# Swaps in a minibinder against a DUF6371 domain-containing protein

The target is a DUF6371 domain-containing protein from a Rikenellaceae bacterium.

Target sequence: MEQTLGGDSTYRRWLCRTYGVKEARRIYIDYLIGGINDHVIFWQVDIKGRVRTGKIMAYDEATGKRRKDGASFDWVHAVMRREGILPEGWELTQCLYGEHLLPQRPTSRVAVVEAAKTAHVGAILMPWMVWVAVDSMSGLTAERLRPLKGRDVVLFPDEGKGYQMWSEKIASIAAEVGFSYRVSSFMEGREQGADIADLKKEAE

Starting binder: GPGTFRALLKAGAGMSPELRKLHLARLFLVAQIPGPFSEEELRKKFEKRLKELYSDEQIEEAFEEFREMRRRAQ

A model of the two together, with the target as the first chain:
């Protein structure tokens, strides 16, 4: 992958090796994936093009799984806040990961997942949908999903607690915002913690 | 965490000119939205650290991209 697409990282190499350079390039371009050292930056860019923050993540190149060491995760705004860069009164207003893609495909069905990596894999395997991620445990809210007003939405929660929690919450959110939805059981019945990203490895 | 503010800024040094200006402009946007920062106040917060890493031309390219991104977001 050219250095012009967000730099060289363990995640980029895993994505290229697993899905090929062409698909990895498309995902990096579409999702504006950035980098810092061996980490990626998953920028949250809203429907109007505003940059709300970026999630800084490290992945294991061989497995594609998130690294668990203490240096594996941060937020761009948190780094800035700790060093006094942000003005007094600045408050975090996150948006959907991939939200900037919604205006580009206004008639496509929208797939909602928990994690950015799951959205990337979904966009490779089921490219006819626009894939967005809530990208936090508390991110399934009417405020976060407001850009989905009027869309046809499918939620792909993680199995187990994720599936249950999203199934319980989504009806009131969809009623408040105004979109049609269904909750996919695609991940249910698989190993605990499985998601769409794991299916490619198993499929051969 | 994975880095410091200097490390976030320095990440652009290894990028192509196009990616560098996008990277830096996105950092500027995060700091301003939803903040009350004027561009002048934003420059004051960033400029000393930016000058340690980048030429004046590179810094201006990043602010030009930042202004373009803001204009499109209107």
């Amino acid at each position: 992958m050219e250095q012009t697409l967000g730099g060289d990282s363990t995640y980029r190499r895993w994505l290229c090796r697993t899905y090929g350079v062409k698909e990895a390039r498309r995902i990096y371009i579409d999702y504006l994936i950035g980098g810092i050292n061996d980490h990626v930056i998953f920028w949250q860019v809203d429907i109007k093009g505003r940059v709300r923050t970026g999630k800084i993540m490290a992945y294991d190149e061989a497995t594609g799984k998130r690294r668990k060491d203490g240096a594996s995760f941060d937020w761009v705004h948190a780094v800035m806040r700790r060093e006094g860069i942000l003005p007094e009164g600045w408050e975090l207003t996150q948006c959907l990961y991939g939200e900037h893609l919604l205006p580009q495909r206004p008639t496509s069905r929208v797939a909602v997942v928990e994690a950015a990596k799951t959205a990337h894999v979904g966009a490779i395997l089921m490219p006819w949908m626009v894939w967005v991620a809530v990208d936090s445990m508390s991110g399934l809210t009417a405020e976060r999903l407001r850009p989905l007003k009027g869309r046809d939405v499918v939620l792909f929660p993680d199995e187990g607690k994720g599936y249950q929690m999203w199934s319980e919450k989504i009806a009131s959110i969809a009623a408040e915002v105004g979109f049609s939805y269904r909750v996919s059981s695609f991940m249910e019945g698989r190993e605990q913690g499985a998601d769409i990203a794991d299916l490619k490895k198993e499929a051969e | 965490g994975p880095g410091t503010f200097r490390a976030l800024l320095k990440a652009g040094a290894g990028m192509s000119p196009e990616l560098r200006k996008l990277h830096l402009a996105r950092l500027f946007l995060v700091a301003q939205i939803p903040g009350p920062f004027s561009e002048e106040e934003l420059r004051k917060k960033f400029e000393k650290r930016l000058k340690e890493l980048y030429s004046d031309e590179q810094i201006e390219e990043a602010f030009e991209e930042f202004r373009e991104m803001r204009r499109r977001a209107q």

Every structure and effect described here is a structural model's prediction, plausible but unconfirmed by experiment.

## Trial 1: p.Arg26Phe

Arg26, in the binder's second helix, lies against target Trp43 and Val51. Swapping it for phenylalanine is predicted to be severely damaging. The model cannot place the variant reliably, perhaps because a rigid ring cannot follow the path of arginine's flexible chain or replace its polar tip.

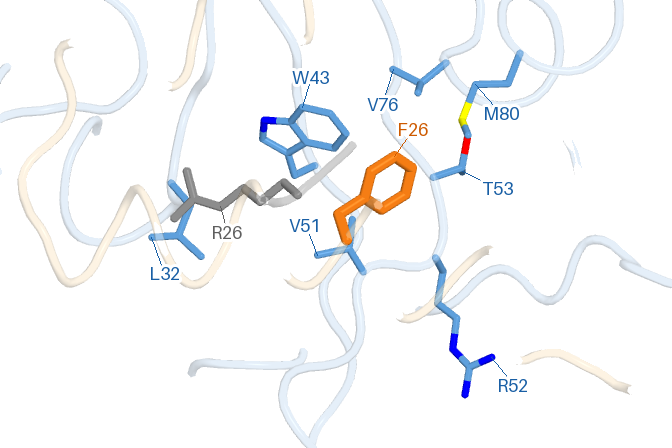
The p.Arg26Phe swap near target Trp43 and Val51, with the old side chain gray, the new one orange and target residues blue. Throughout, dashed lines are the polar contacts of just the one model drawn; some don't hold up in repeat predictions, and the text doesn't count them.

## Trial 2: p.Ile33Phe

Binder Ile33 sits in a loop and touches target Arg50. With phenylalanine here, predicted affinity is much lower. The ring meets target Arg52 instead, and its backbone hydrogen-bonds to target Trp90. Elsewhere, binder Phe5 loses its backbone hydrogen bond to target Glu83, while binder Leu27 and Val30 lose target Met80 and His77, respectively. In this design, accommodating the ring seems to loosen the rest of the interface.

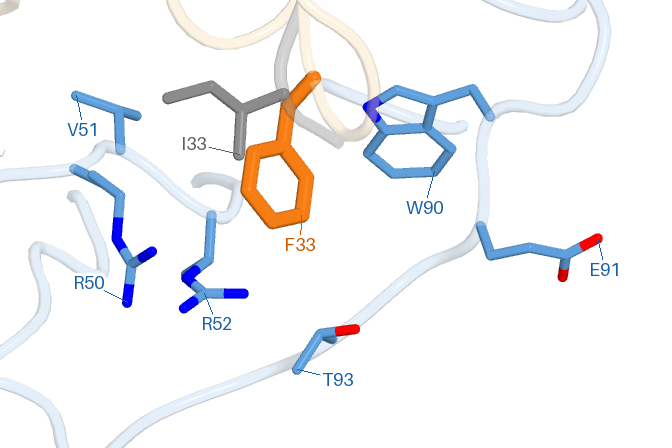
Position 33 in p.Ile33Phe, with target Arg50, Arg52 and Trp90.

## Trial 3: p.Phe5Tyr

In the binder's first helix, Phe5 rests against target Met80, Glu83 and Ile85, with a backbone hydrogen bond to Glu83. Tyrosine is predicted to be damaging. It gains target Val79 but loses Met80 and the hydrogen bond, although binder Phe46 now reaches Met80. The added hydroxyl may unseat the ring from this largely nonpolar patch.

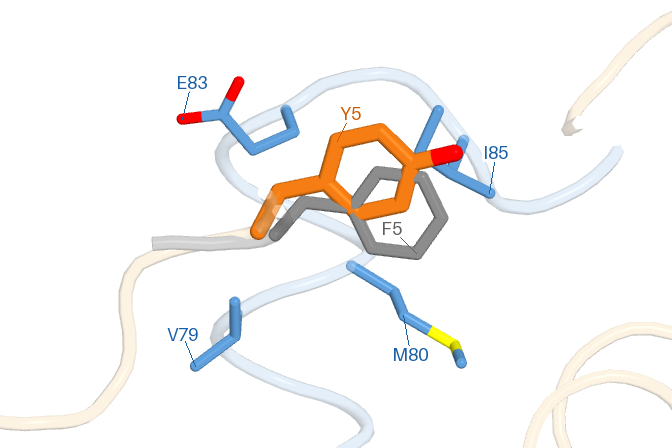
The p.Phe5Tyr swap beside target Val79, Met80, Glu83 and Ile85.

## Trial 4: p.Pro2Arg

Pro2, near the binder's N-terminus, contacts target His39, Ile56, Phe73 and Asp74. Arginine makes predicted affinity far lower. No dependable binding arrangement emerges, suggesting that proline's compact, rigid ring is worth more than a possible charge pair with Asp74.

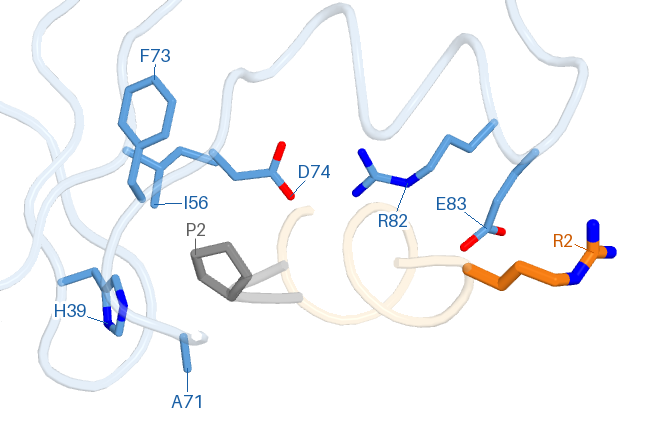
The p.Pro2Arg variant laid onto the earlier pose, near target His39, Ile56, Phe73 and Asp74.

## Trial 5: p.Leu8Phe

From the first helix, binder Leu8 meets target Ile36, Val76 and Val79. The swap to phenylalanine is predicted to be highly damaging, and leaves the binder's position uncertain. Both side chains are hydrophobic, so shape probably matters: a broad, flat ring may fit poorly among these branched residues.

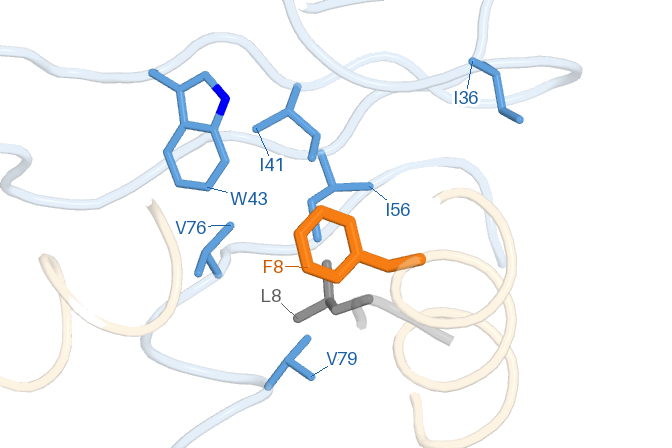
The p.Leu8Phe swap among target Ile36, Val76 and Val79.

## Trial 6: p.Phe37Gln

Phe37, in a binder loop, touches target Pro87. Glutamine is predicted to be tolerated, though without enough benefit to be kept. It retains the Pro87 contact, and binder Lys45 picks up target Ile85. This position apparently does not need an aromatic ring.

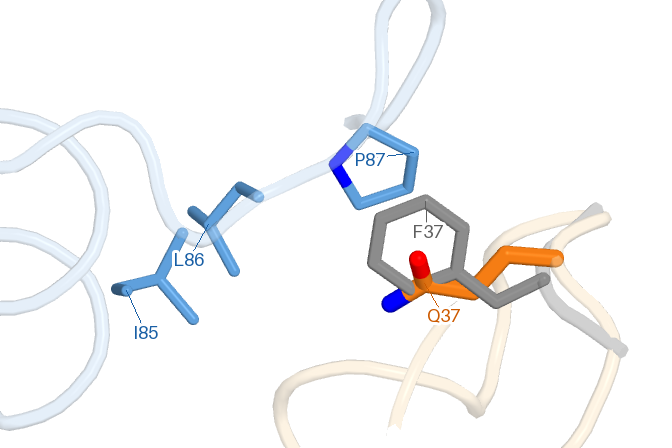
The p.Phe37Gln swap next to target Pro87.

## Trial 7: p.Gly35Val

In the same binder loop, Gly35 only grazes target Pro87 and Trp90. Predicted affinity is lower with valine. The new side chain reaches target Gly89, but glycine allows backbone angles that valine resists, so that contact may come at the price of a strained loop.

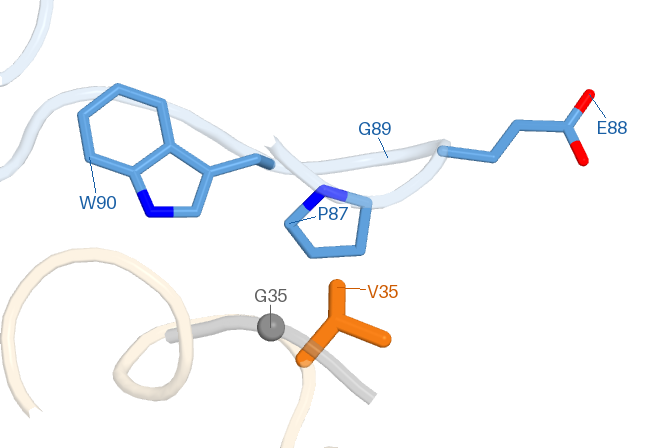
The p.Gly35Val swap beside target Pro87, Gly89 and Trp90.

## Trial 8: p.Leu27Ala

Binder Leu27, in the second helix, nestles against target Trp43 and Met80. Trimming it to alanine is predicted to be very damaging. The model finds no convincing complex, probably because a methyl group leaves a gap between these large hydrophobic residues.

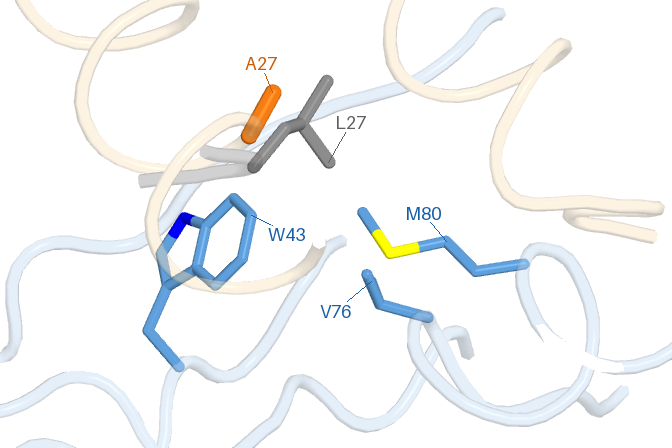
The p.Leu27Ala variant overlaid on the earlier pose, with target Trp43 and Met80.

## Trial 9: p.Leu29Gln

Further along that helix, binder Leu29 touches target Val51. Glutamine is predicted to be advantageous, and this variant replaces the starting design as the running best. Gln29 keeps Val51, adds target Arg50 and hydrogen-bonds to the Val51 backbone. Its amide likely helps by satisfying a polar group on the target's strand, which leucine cannot do. Meanwhile, binder Met15 gains target Gly35 and Ile36, as binder Leu8 and Ala11 release Ile36.

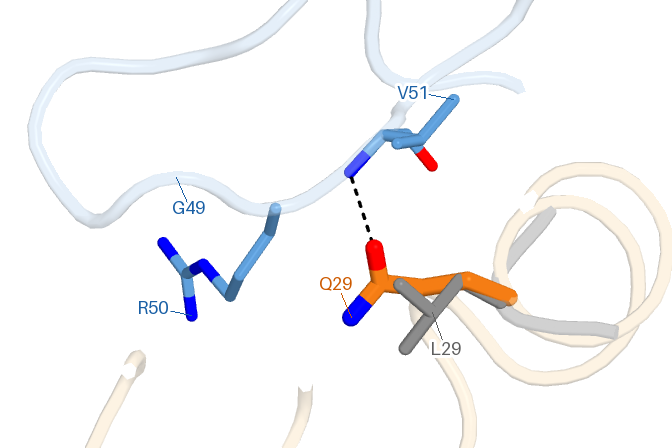
The p.Leu29Gln swap alongside target Arg50 and Val51.

## Trial 10: p.Glu18Ile

Glu18, early in the binder's second helix, has no consistent contact with the target. With isoleucine, predicted affinity is far lower than for the running best. Ile18 makes no lasting contact either, yet the binder shifts: its Met15 leaves target Gly35 and Ile36, and its Leu19 leaves target Leu5. Direct contacts do not explain this, though glutamate may help stabilize the start of the helix.

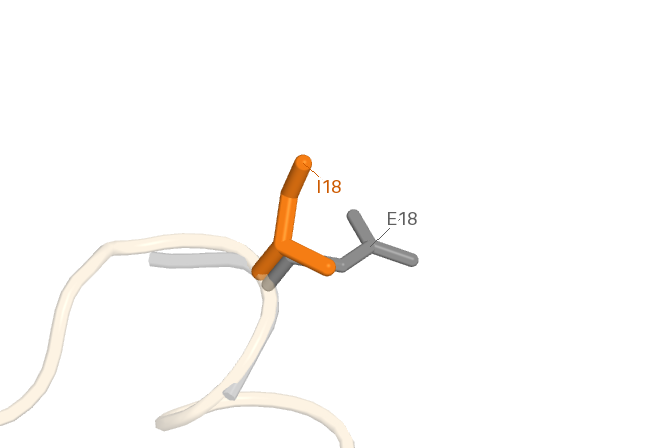
The p.Glu18Ile swap with the old binder laid onto the new pose, and no target residue close enough to draw.

## Trial 11: p.Val30Tyr

Binder Val30, in the second helix, is surrounded by target Val51, Thr53, Val76, His77 and Met80, and its backbone hydrogen-bonds to target Trp90. The swap to tyrosine is predicted to be severely damaging. The variant has no trustworthy placement, most likely because a pocket that encloses valine has no room for so large a ring.

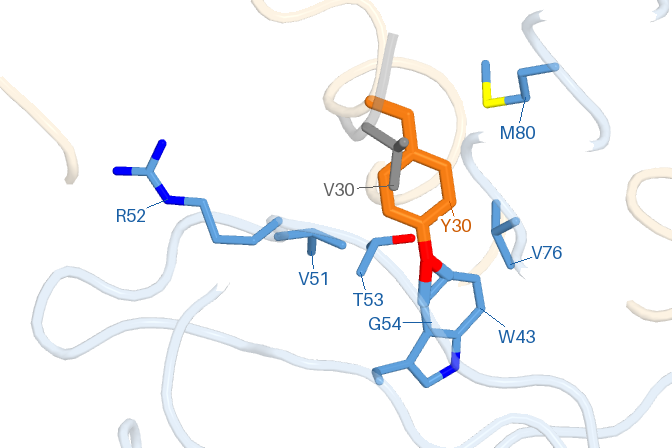
The p.Val30Tyr swap amid target Val51, Thr53, Val76 and Met80.

## Trial 12: p.Ile33Phe

In the running best, which carries Gln29, binder Ile33 touches target Arg50 and makes a backbone hydrogen bond to target Trp90. Phenylalanine gives higher predicted affinity, so the running best now carries both swaps.

Phe33 keeps those interactions and adds target Arg52. Aromatic faces pair well with arginine, which may explain the gain. Binder Leu8 and Ala11 also recover target Ile36, while binder Met15 moves to target Leu5. The same swap was predicted to be very damaging in trial 2, where the only difference was leucine at position 29. Gln29 may anchor this region so that the ring can engage both arginines.

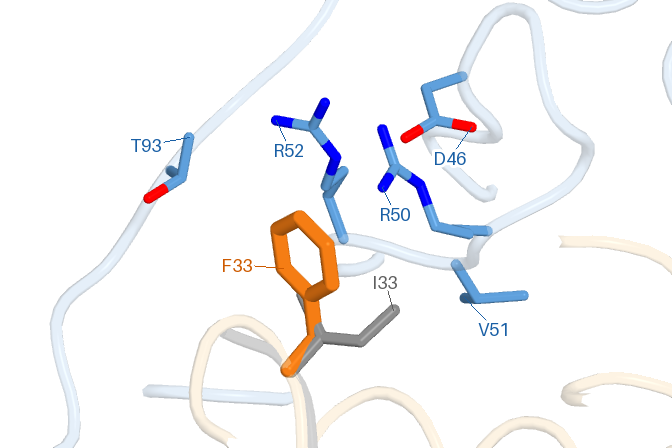
The p.Ile33Phe swap with target Arg50 and Arg52.

## Trial 13: p.Ala31Ser

Binder Ala31, late in the second helix, just brushes target Met80, Leu86, Pro87 and Trp90. Serine leaves predicted affinity about the same and is not carried forward. It brushes the same residues, although binder Met15, Leu22 and Arg26 lose target Leu5. Serine is probably small enough to fit much as alanine does.

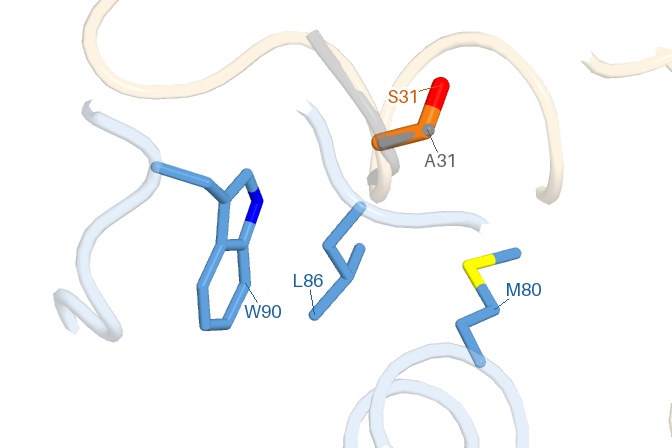
The p.Ala31Ser swap near target Met80, Leu86 and Trp90.

## Trial 14: p.Leu8Gly

In the running best, binder Leu8 again contacts target Ile36, Val76 and Val79. Predicted affinity is much lower with glycine, and the model cannot settle on a complex. Glycine removes the hydrophobic side chain and may weaken the helix. Together with trial 5, this suggests that the site needs something close to leucine's size and shape.

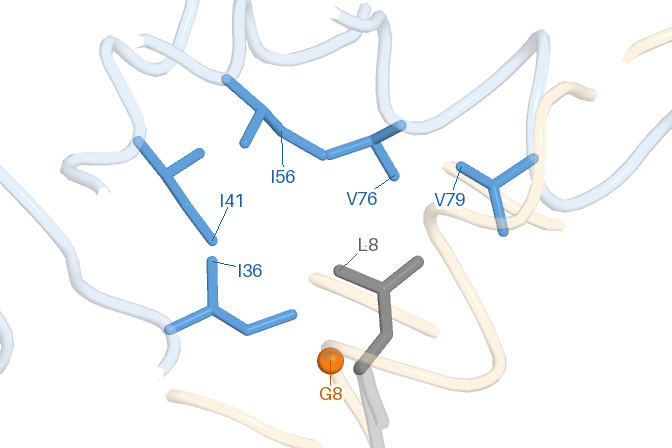
The p.Leu8Gly variant superimposed on the earlier pose, facing target Ile36, Val76 and Val79.

## Trial 15: p.Ala31Leu

This swap enlarges binder Ala31, which lies just within reach of target Met80, Leu86, Pro87 and Trp90. Leucine is predicted to be damaging. It presses against target Met80, Ile85 and Leu86, but binder Phe5 loses side-chain contact with target Glu83, and binder Met15 and Leu22 lose target Leu5. Since serine was tolerated despite similar losses at Leu5, leucine's bulk is the likelier problem.

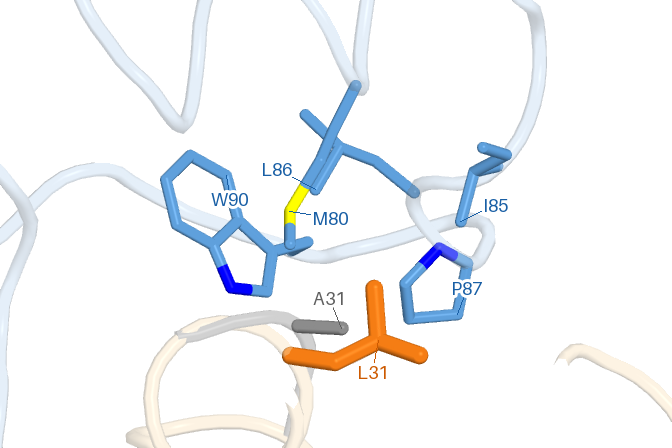
The p.Ala31Leu swap against target Met80, Ile85 and Leu86.

## Trial 16: p.Phe33Tyr

Binder Phe33 lies against target Arg50 and Arg52, with a backbone hydrogen bond to target Trp90. Tyrosine is predicted to be tolerated, and the running best stands. Tyr33 keeps these interactions and adds a hydrogen bond to Arg52, while target Ile36 trades binder Leu8 and Ala11 for Met15. The new bond may bring little because it competes with water.

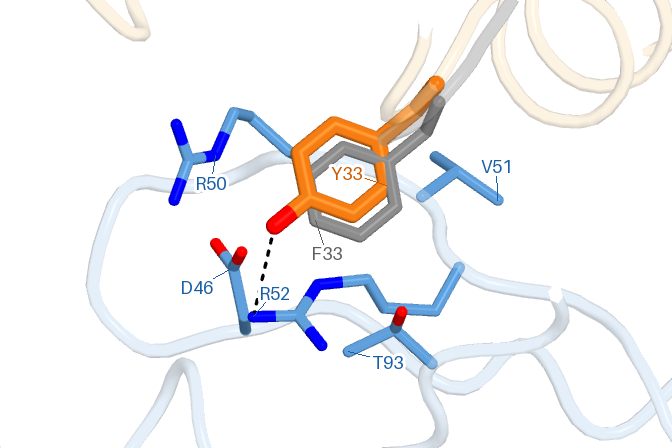
The p.Phe33Tyr swap beside target Arg50 and Arg52.

## The final design

The best design overall carries p.Leu29Gln and p.Ile33Phe. Its predicted affinity is higher than the starting binder's, and its interface is modelled with confidence.

Final binder: GPGTFRALLKAGAGMSPELRKLHLARLFQVAQFPGPFSEEELRKKFEKRLKELYSDEQIEEAFEEFREMRRRAQ

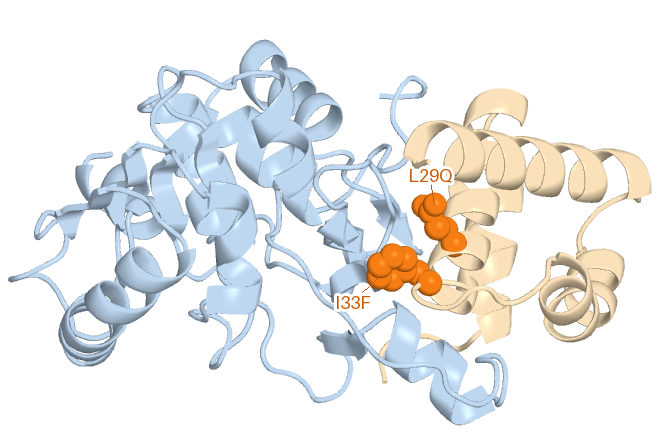
The final complex, with the target pale blue, the binder pale orange and the side chains from p.Leu29Gln and p.Ile33Phe as orange spheres.

## What this target wants from a binder

The predictions favor a closely fitted hydrophobic core. Binder Val30 fills the pocket around target Val51, Val76 and Met80, Leu27 bridges target Trp43 and Met80, and Leu8 covers target Ile36, Val76 and Val79. They also favor keeping binder Phe5 by target Met80 and Ile85, Pro2 by target His39 and Ile56, and Arg26 across target Trp43 and Val51.

The predicted gains lie along target residues 50 to 52: glutamine at binder position 29 to hydrogen-bond with the backbone and, with that in place, phenylalanine or tyrosine at 33 against the arginines. Binder position 31 suits a small side chain, while 37 accepts phenylalanine or glutamine.

The predictions argue against rings at binder positions 8, 26 and 30, tyrosine at 5, arginine at 2, and shrinking Leu8 or Leu27. They also disfavor valine in place of Gly35 and isoleucine in place of Glu18, even though those binder residues make little or no contact with the target.